# Substitutions in an antibody Fv modelled against a YlxR domain-containing protein

The starting design is an antibody Fv that sits against a helix and a neighbouring strand and loop of its target, a YlxR domain-containing protein from Bacillota. All structures and binding outcomes described here are computed, and none is measured.

Target sequence: MRNKKIPLRKCIITGERLPKGELLRIAYSKDGALTIDPTGKAPGRGFYIVKSVEACEKAKKKNAIFHQLKMPEQESFYDELIAYVKSLEESTNG

Starting design: VH: QVQLQESGPGLVKPSETLSLTCTVSGFSVGGSFWHWVRQAPGKGLEWLGVILGGGEAQYNTPFTSRLTISVDTSKNQFSLKLSSVTAADTAVYYCARGTFFYMDHWGQGTLVTVSS VL: EIVLTQSPDFQSVTPKEKVTITCRASQSVSKLLHWYQQKPDQSPKLLIKHISQLESGIPSRFSGSGSGTDFTLTINSLEAEDAATYYCQQSARLPHTFGQGTKLEIK

Predicted structure:
Amino acid sequence: MRNKKIPLRKCIITGERLPKGELLRIAYSKDGALTIDPTGKAPGRGFYIVKSVEACEKAKKKNAIFHQLKMPEQESFYDELIAYVKSLEESTNG
Amino acid sequence: QVQLQESGPGLVKPSETLSLTCTVSGFSVGGSFWHWVRQAPGKGLEWLGVILGGGEAQYNTPFTSRLTISVDTSKNQFSLKLSSVTAADTAVYYCARGTFFYMDHWGQGTLVTVSS
Amino acid sequence: EIVLTQSPDFQSVTPKEKVTITCRASQSVSKLLHWYQQKPDQSPKLLIKHISQLESGIPSRFSGSGSGTDFTLTINSLEAEDAATYYCQQSARLPHTFGQGTKLEIK
């Protein structure tokens, strides 16, 4: 089946390439802080992750995100990420 | 610099709809998380909800049937509507900017009194 | 819903003394615990995010500590302008909730 050209992005945690709308964008701030950007409209650079609590919890255990970005670990970001993704699962399930 | 200013009627009759607008300057409303928080006279803070850039909102559980938060990008504003109000809804209402998790810029607050 | 219980509700304090305020969560909030200051007739102001990260412009006499369910805000040498009500807030689960507040007054 031939798909339309939908923008794909790579999940930094899993390596999967998925439609951009299925991923959560994380934006960089100027000072190196990471900001959850669910609309994808924040200016500047970012990366994408799957909206999976399990994947995010595994990434926290291994420090996969900050290791990949070559940045010092920010444990609070993982806690925020996991809590945010959990909130999305709760919202979609009603 | 980012500034937030609440506006709307200070007096609302019971059973009617409380409607407030937060006007944002110094930052695009579409680029952040926007919260409403209220404080009844002499009481503590109560989180009402947050709207994501793009218009999707999350609400505190008791308010899910009465509360609507929305964004107007053309006016750089976000709004609160609380239906079927009672005297228990009398409070100072704050709009705030932040992340999903905390609020780092707050408006001045506006008192809304629900009275006949 | 996660309930945050602060202690004490009220404290009369003397300038230059060390003041501690506690916040207990009904279940773990990980590091997603934040502190706000609200001076009389003013809006709340973010002091500390993620337990212990001081917000820009906040004096170093303020500090936060704790983990999981038990958290403390410390004012190491109280100043007169610190008379305010202090709130903890969690964001580990929706809905976000605040503690009931701790009011500090100057003796």
């Amino acid at each position: 089946m031939r798909n339309k050209k939908i923008p794909l992005r790579k999940c930094i945690i899993t390596g999967e390439r998925l439609p951009k709308g299925e991923l959560l964008r994380i934006a960089y701030s100027k000072d190196g802080a990471l900001t959850i950007d669910p609309t994808g409209k924040a200016p500047g650079r970012g990366f994408y992750i799957v909206k999976s609590v399990e994947a995010c919890e595994k990434a926290k255990k291994k420090n996969a995100i900050f290791h990949q970005l070559k940045m010092p670990e920010q444990e609070s970001f993982y806690d925020e990420l996991i809590a945010y993704v959990k909130s999305l699962e709760e919202s979609t399930n009603g | 610099q980012v500034q937030l200013q609440e506006s709307g009627p200070g007096l609302v009759k019971p059973s009617e709809t409380l409607s407030l607008t937060c006007t944002v300057s110094g930052f695009s409303v579409g680029g952040s998380f926007w919260h409403w928080v209220r404080q009844a006279p002499g009481k503590g803070l109560e989180w009402l909800g947050v709207i994501l850039g793009g218009g999707e909102a999350q609400y505190n559980t008791p308010f899910t049937s009465r509360l609507t938060i929305s964004v107007d990008t053309s006016k750089n504003q976000f709004s609160l509507k609380l239906s079927s109000v009672t005297a228990a809804d009398t409070a100072v209402y704050y709009c705030a900017r932040g992340t999903f998790f905390y609020m780092d810029h707050w408006g001045q607050g506006t008192l809304v009194t629900v009275s006949s | 819903e996660i309930v945050l219980t602060q202690s004490p509700d009220f404290q009369s304090v003397t300038p230059k003394e060390k003041v501690t305020i506690t916040c207990r969560a009904s279940q773990s909030v990980s590091k997603l615990l934040h502190w706000y200051q609200q001076k009389p007739d003013q809006s709340p102001k973010l002091l500390i995010k993620h337990i212990s990260q001081l917000e820009s412009g906040i004096p170093s006499r303020f500090s936060g500590s704790g983990s999981g369910t038990d958290f403390t805000l410390t004012i190491n040498s109280l100043e007169a302008e610190d008379a305010a009500t202090y709130y903890c807030q969690q964001s580990a689960r929706l809905p976000h909730t605040f503690g009931q507040g701790t009011k500090l007054e100057i003796k």

Binder residues carry the prefix H: (heavy chain) or L: (light chain), and target residues carry none. Numbering runs sequentially along each chain.

In the heavy chain, H:F33 and H:L52 rest on the loop residue P38, H:F101 lies against I36 of the strand and E80 of the helix, and H:F100 covers Y84 and S87. The light chain follows the helix, with L:L32 against D79 and E80, L:L94 against S87, and L:H50 touching S76 and hydrogen bonding to E80. Salt bridges join L:K31 to E75 and L:R93 to E90. Each trial is compared with the incumbent, the best design up to that point.

## Trial 1: H:L52H

Where H:L52H is made, the binder's predicted affinity climbs steeply. In CDR-H2, leucine meets only P38, whereas histidine also lies against T39 and hydrogen bonds to it. Nearby, H:F33 gains contact with I36. A polar side chain probably suits the neighbourhood of the threonine hydroxyl better than a hydrocarbon does. The substitution is carried forward.

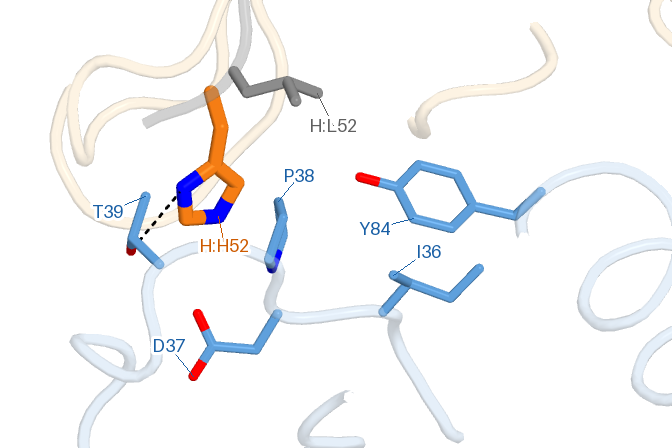
H:L52H beside I36, P38, T39 and Y84, with the old side chain in gray, the new one in orange and target residues in blue. Only one of the repeated predictions is pictured each time, with dashes for its possible hydrogen bonds; the text follows the consensus of the predictions, so the two can differ.

## Trial 2: L:K31S

The L:K31S variant is predicted to engage the target more strongly than the incumbent does. This CDR-L1 position gives up its salt bridge to E75 and instead hydrogen bonds to D79 through both backbone and side chain, while L:S30 settles against the same aspartate. The small serine may let the loop sit closer to the helix, outweighing the lost charge pair. The substitution is kept.

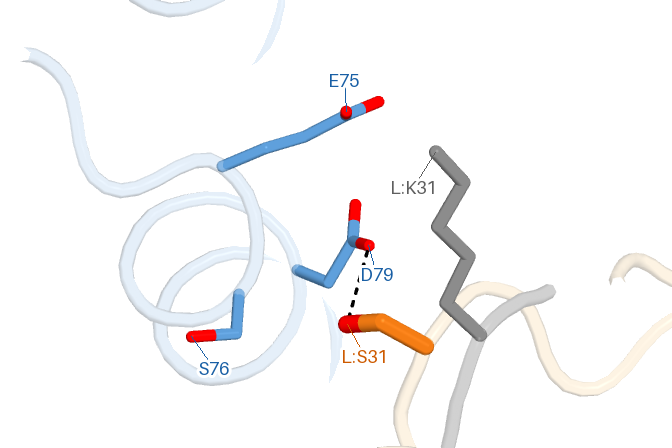
L:K31S with target residues E75, S76 and D79.

## Trial 3: H:G31I

Computed affinity for the target after H:G31I is improved. Glycine at this CDR-H1 position has no lasting contact, but isoleucine reaches A42 in the target loop. The added nonpolar contact is the likely source of the gain, which comes even though H:H52 loses its hydrogen bond to T39. The substitution joins the incumbent.

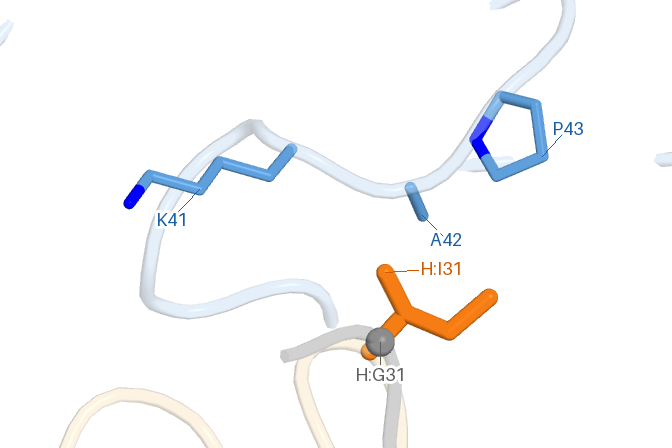
H:G31I with target residues K41, A42 and P43.

## Trial 4: L:R93N

Next to the incumbent, the L:R93N variant is predicted to bind about equally well. The salt bridge from CDR-L3 to E90 disappears, and asparagine forms nothing stable in its place. The charge pair seems to contribute little, as is common where water competes for both partners. The incumbent keeps L:R93.

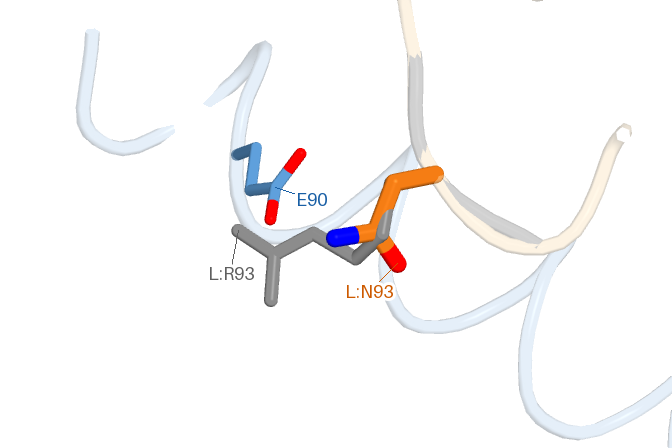
L:R93N with target residue E90.

## Trial 5: L:S31Y

In the L:S31Y variant, modelled recognition of the target is far poorer. Tyrosine lies against E75 and S76, hydrogen bonds to E75 and preserves the backbone bond to D79, but the side-chain bond to D79 is gone. The new contacts do not compensate, which suggests that a bulky ring fits badly where the loop meets the helix. L:S31 stays.

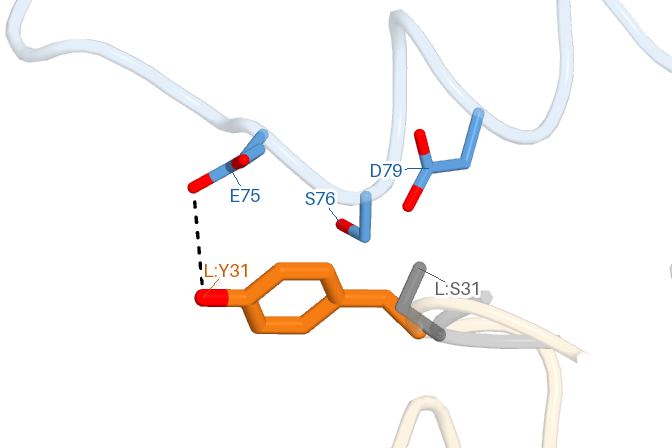
L:S31Y with target residues E75, S76 and D79.

## Trial 6: H:F101H

The interaction made by the H:F101H variant is expected to keep roughly the strength of the incumbent. Phenylalanine in CDR-H3 contacts I36, E80 and Y84. Histidine retains only E80 but adds a hydrogen bond to its backbone, while H:F33 picks up I36 and L:H50 closes against E80. These gains may offset the lost nonpolar contact. The substitution is not carried forward.

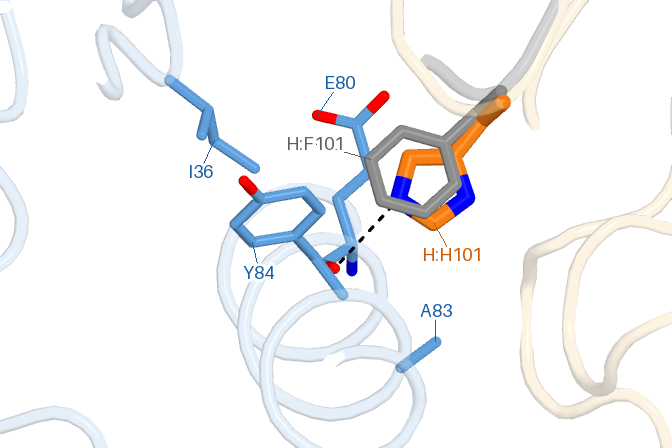
H:F101H with target residues I36, E80, A83 and Y84.

## Trial 7: H:F33E

Where H:F33E is made, predicted affinity falls. The CDR-H1 phenylalanine rests against P38 and Y84, whereas glutamate only grazes P38. CDR-H3 is also affected, with H:F100 losing S87 and H:F101 losing Y84. A carboxylate is presumably a poor partner for the proline and tyrosine rings, and the phenylalanine may also brace its aromatic neighbours. H:F33 is retained.

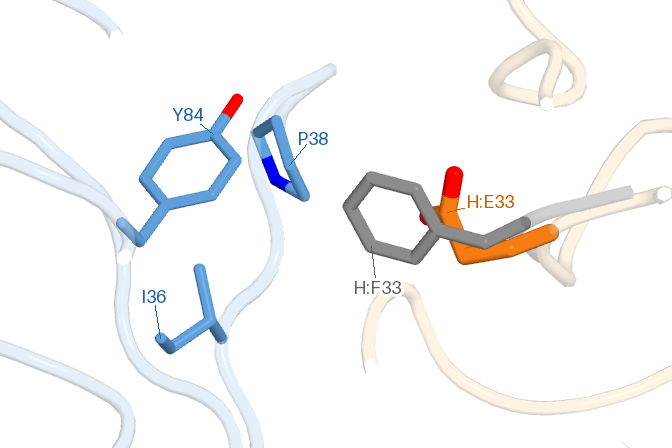
H:F33E with target residues I36, P38 and Y84.

## Trial 8: L:L32I

The L:L32I variant is computed to engage the target much less strongly than the incumbent does. Leucine in CDR-L1 spans D79 and E80, but isoleucine reaches only D79. Across the interface, H:F33 loses Y84, H:H52 loses T39 and H:F100 loses S87, although H:F33 gains I36 and L:H50 lies more closely on E80. The side chains are isomers, so shape is the likely cause: branching next to the backbone may alter how the whole Fv is seated. The incumbent keeps L:L32.

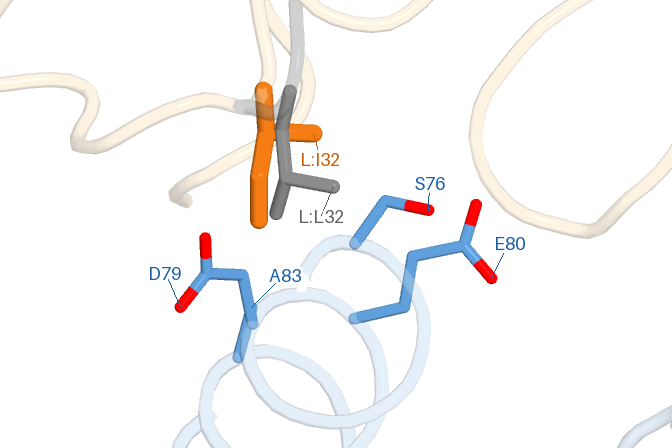
L:L32I with target residues S76, D79, E80 and A83.

## Trial 9: H:Y102F

Predicted affinity after H:Y102F is essentially unchanged. Either ring at this CDR-H3 position makes only glancing contact with E80, so the tyrosine hydroxyl appears to add little to the interface. The incumbent stands.

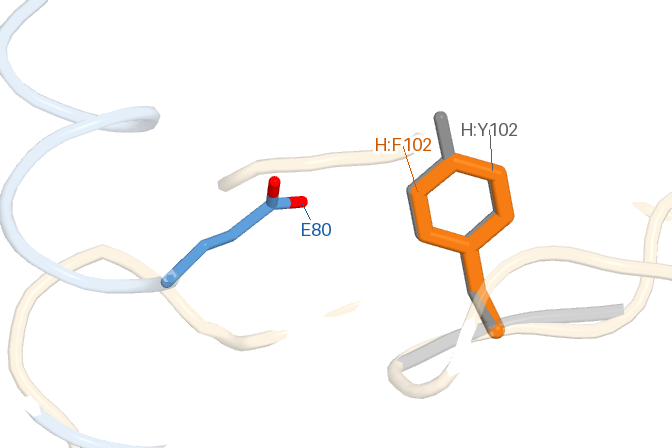
H:Y102F with target residue E80.

## Trial 10: L:L94K

Next to the incumbent, the L:L94K variant is modelled as binding about equally well. Leucine in CDR-L3 leans on S87, whereas lysine hydrogen bonds to the S87 backbone and to S91. H:Q58 also gains a hydrogen bond to S87. This serine-bearing end of the helix seems to accept polar bonds and nonpolar contact on similar terms. L:L94 remains.

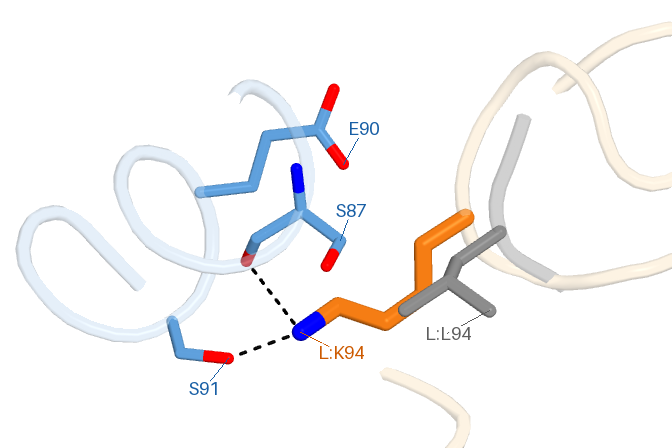
L:L94K with target residues S87, E90 and S91.

## Trial 11: H:H52T

In the H:H52T variant, predicted recognition of the target is intact. Histidine sits against P38 and T39, and the shorter threonine merely brushes them. Close contact therefore seems unnecessary here, and the advantage of histidine over leucine may owe more to polarity, which threonine shares. The incumbent keeps H:H52.

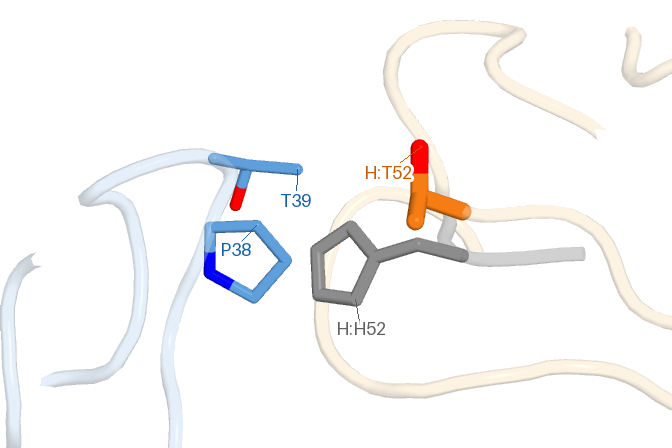
H:H52T with target residues P38 and T39.

## Trial 12: L:S31N

The modelled interaction of the L:S31N variant loses a great deal of strength against the incumbent. Asparagine touches D79 and hydrogen bonds to it and to S76, and L:Q53 gains a bond to E75. However, the backbone bond to D79 is lost, H:F33 and H:F101 both part from Y84, and H:F100 leaves S87. With lysine and tyrosine also ranking below serine, the simplest inference is that even a modestly larger side chain disturbs the fit. L:S31 is retained.

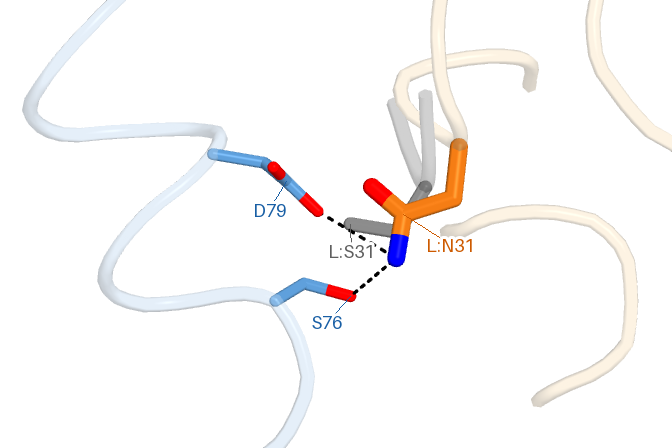
L:S31N with target residues S76 and D79.

## Trial 13: L:Q53N

Where L:Q53N is made, computed affinity is approximately preserved. Glutamine in CDR-L2 only skims S76, and the shorter asparagine has no persistent contact, so there is apparently little to lose. The substitution is set aside.

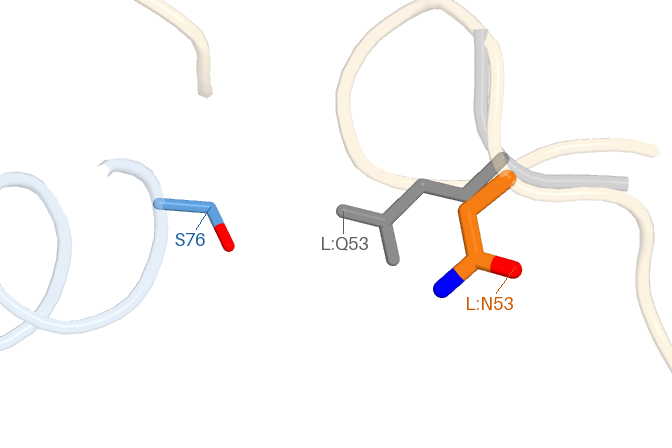
L:Q53N with target residue S76.

## Trial 14: L:S30R

The L:S30R variant is predicted to engage the target about as strongly as the incumbent does. Serine in CDR-L1 simply touches D79. Arginine lies along D79 and I82 and forms salt bridges with E57 and D79, but it also approaches the positive charge of K60. That repulsion, with the cost of ordering a long side chain, may cancel the benefit. L:S30 stays.

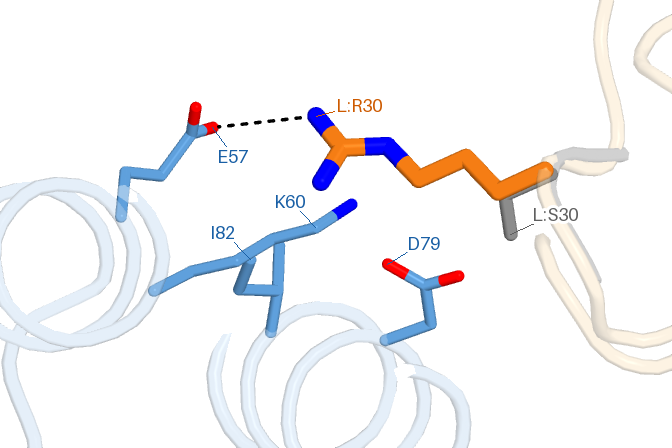
L:S30R with target residues E57, K60, D79 and I82.

## Trial 15: L:H50N

Expected affinity after L:H50N is about the same. At this CDR-L2 position, asparagine reproduces both the contact with S76 and the hydrogen bond to E80. Its amide can plausibly replace the histidine ring as a donor to the carboxylate. The incumbent is unchanged.

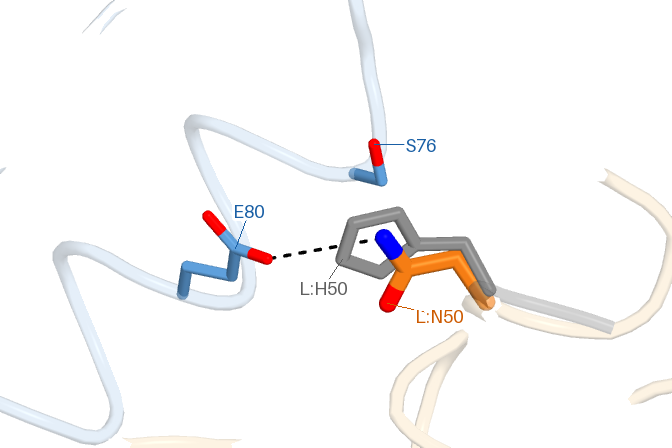
L:H50N with target residues S76 and E80.

## Trial 16: H:H52N

Next to the incumbent, the H:H52N variant is predicted to bind similarly well. Asparagine rests against P38 and T39 as histidine does. Histidine, threonine and asparagine thus perform alike, consistent with a preference for polarity over any particular shape. H:H52 remains.

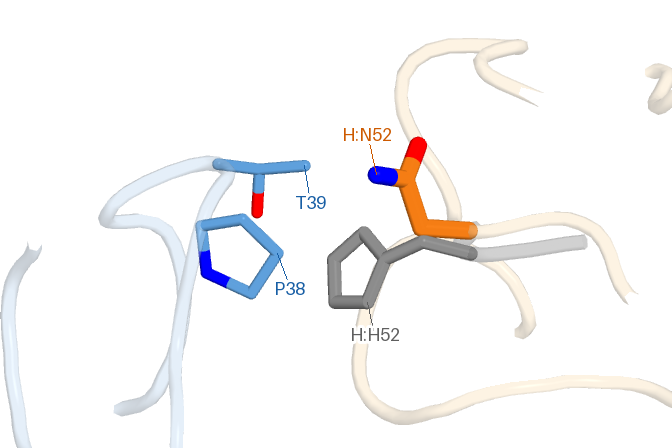
H:H52N with target residues P38 and T39.

## Final design: H:G31I + H:L52H + L:K31S

The best design of the series carries H:G31I + H:L52H + L:K31S. It is predicted to bind far better than the starting design, and its interface is modelled with confidence.

Final sequence: VH: QVQLQESGPGLVKPSETLSLTCTVSGFSVGISFWHWVRQAPGKGLEWLGVIHGGGEAQYNTPFTSRLTISVDTSKNQFSLKLSSVTAADTAVYYCARGTFFYMDHWGQGTLVTVSS VL: EIVLTQSPDFQSVTPKEKVTITCRASQSVSSLLHWYQQKPDQSPKLLIKHISQLESGIPSRFSGSGSGTDFTLTINSLEAEDAATYYCQQSARLPHTFGQGTKLEIK

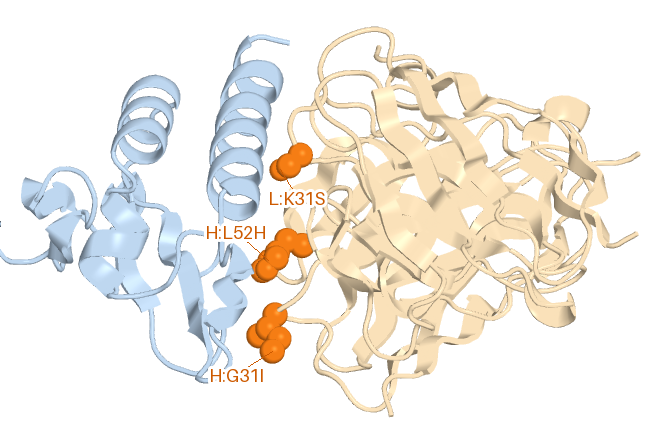
The final complex, with the target in pale blue, the binder in pale orange and the side chains of H:G31I + H:L52H + L:K31S as orange spheres.

## What the predictions favor

At the acidic stretch of helix around D79 and E80, the predictions favor a precise fit from CDR-L1. L:S31 supplies a small side chain and bonds to D79 through both hydroxyl and backbone, while L:L32 spans D79 and E80. Lysine, tyrosine and asparagine in place of that serine are best avoided, as is isoleucine in place of that leucine. Alongside them, either histidine or asparagine at L:50 provides a hydrogen bond to E80.

Over I36, P38, A42 and Y84, the favored heavy-chain surface is mostly nonpolar, with isoleucine at H:31 and an aromatic ring rather than an acid at H:33. H:F100 and H:F101 extend this surface, although the former is untested and the latter tolerates histidine. Beside T39, position H:52 does better with a polar residue than with leucine.

Positions L:30, L:53, L:93, L:94 and H:102 each accept the substitution tried without a clear change in predicted affinity. Extra salt bridges or hydrogen bonds at these margins bring no evident gain, so the predictions favor preserving the close fit at D79 and E80 together with the aromatic contact around P38 and Y84.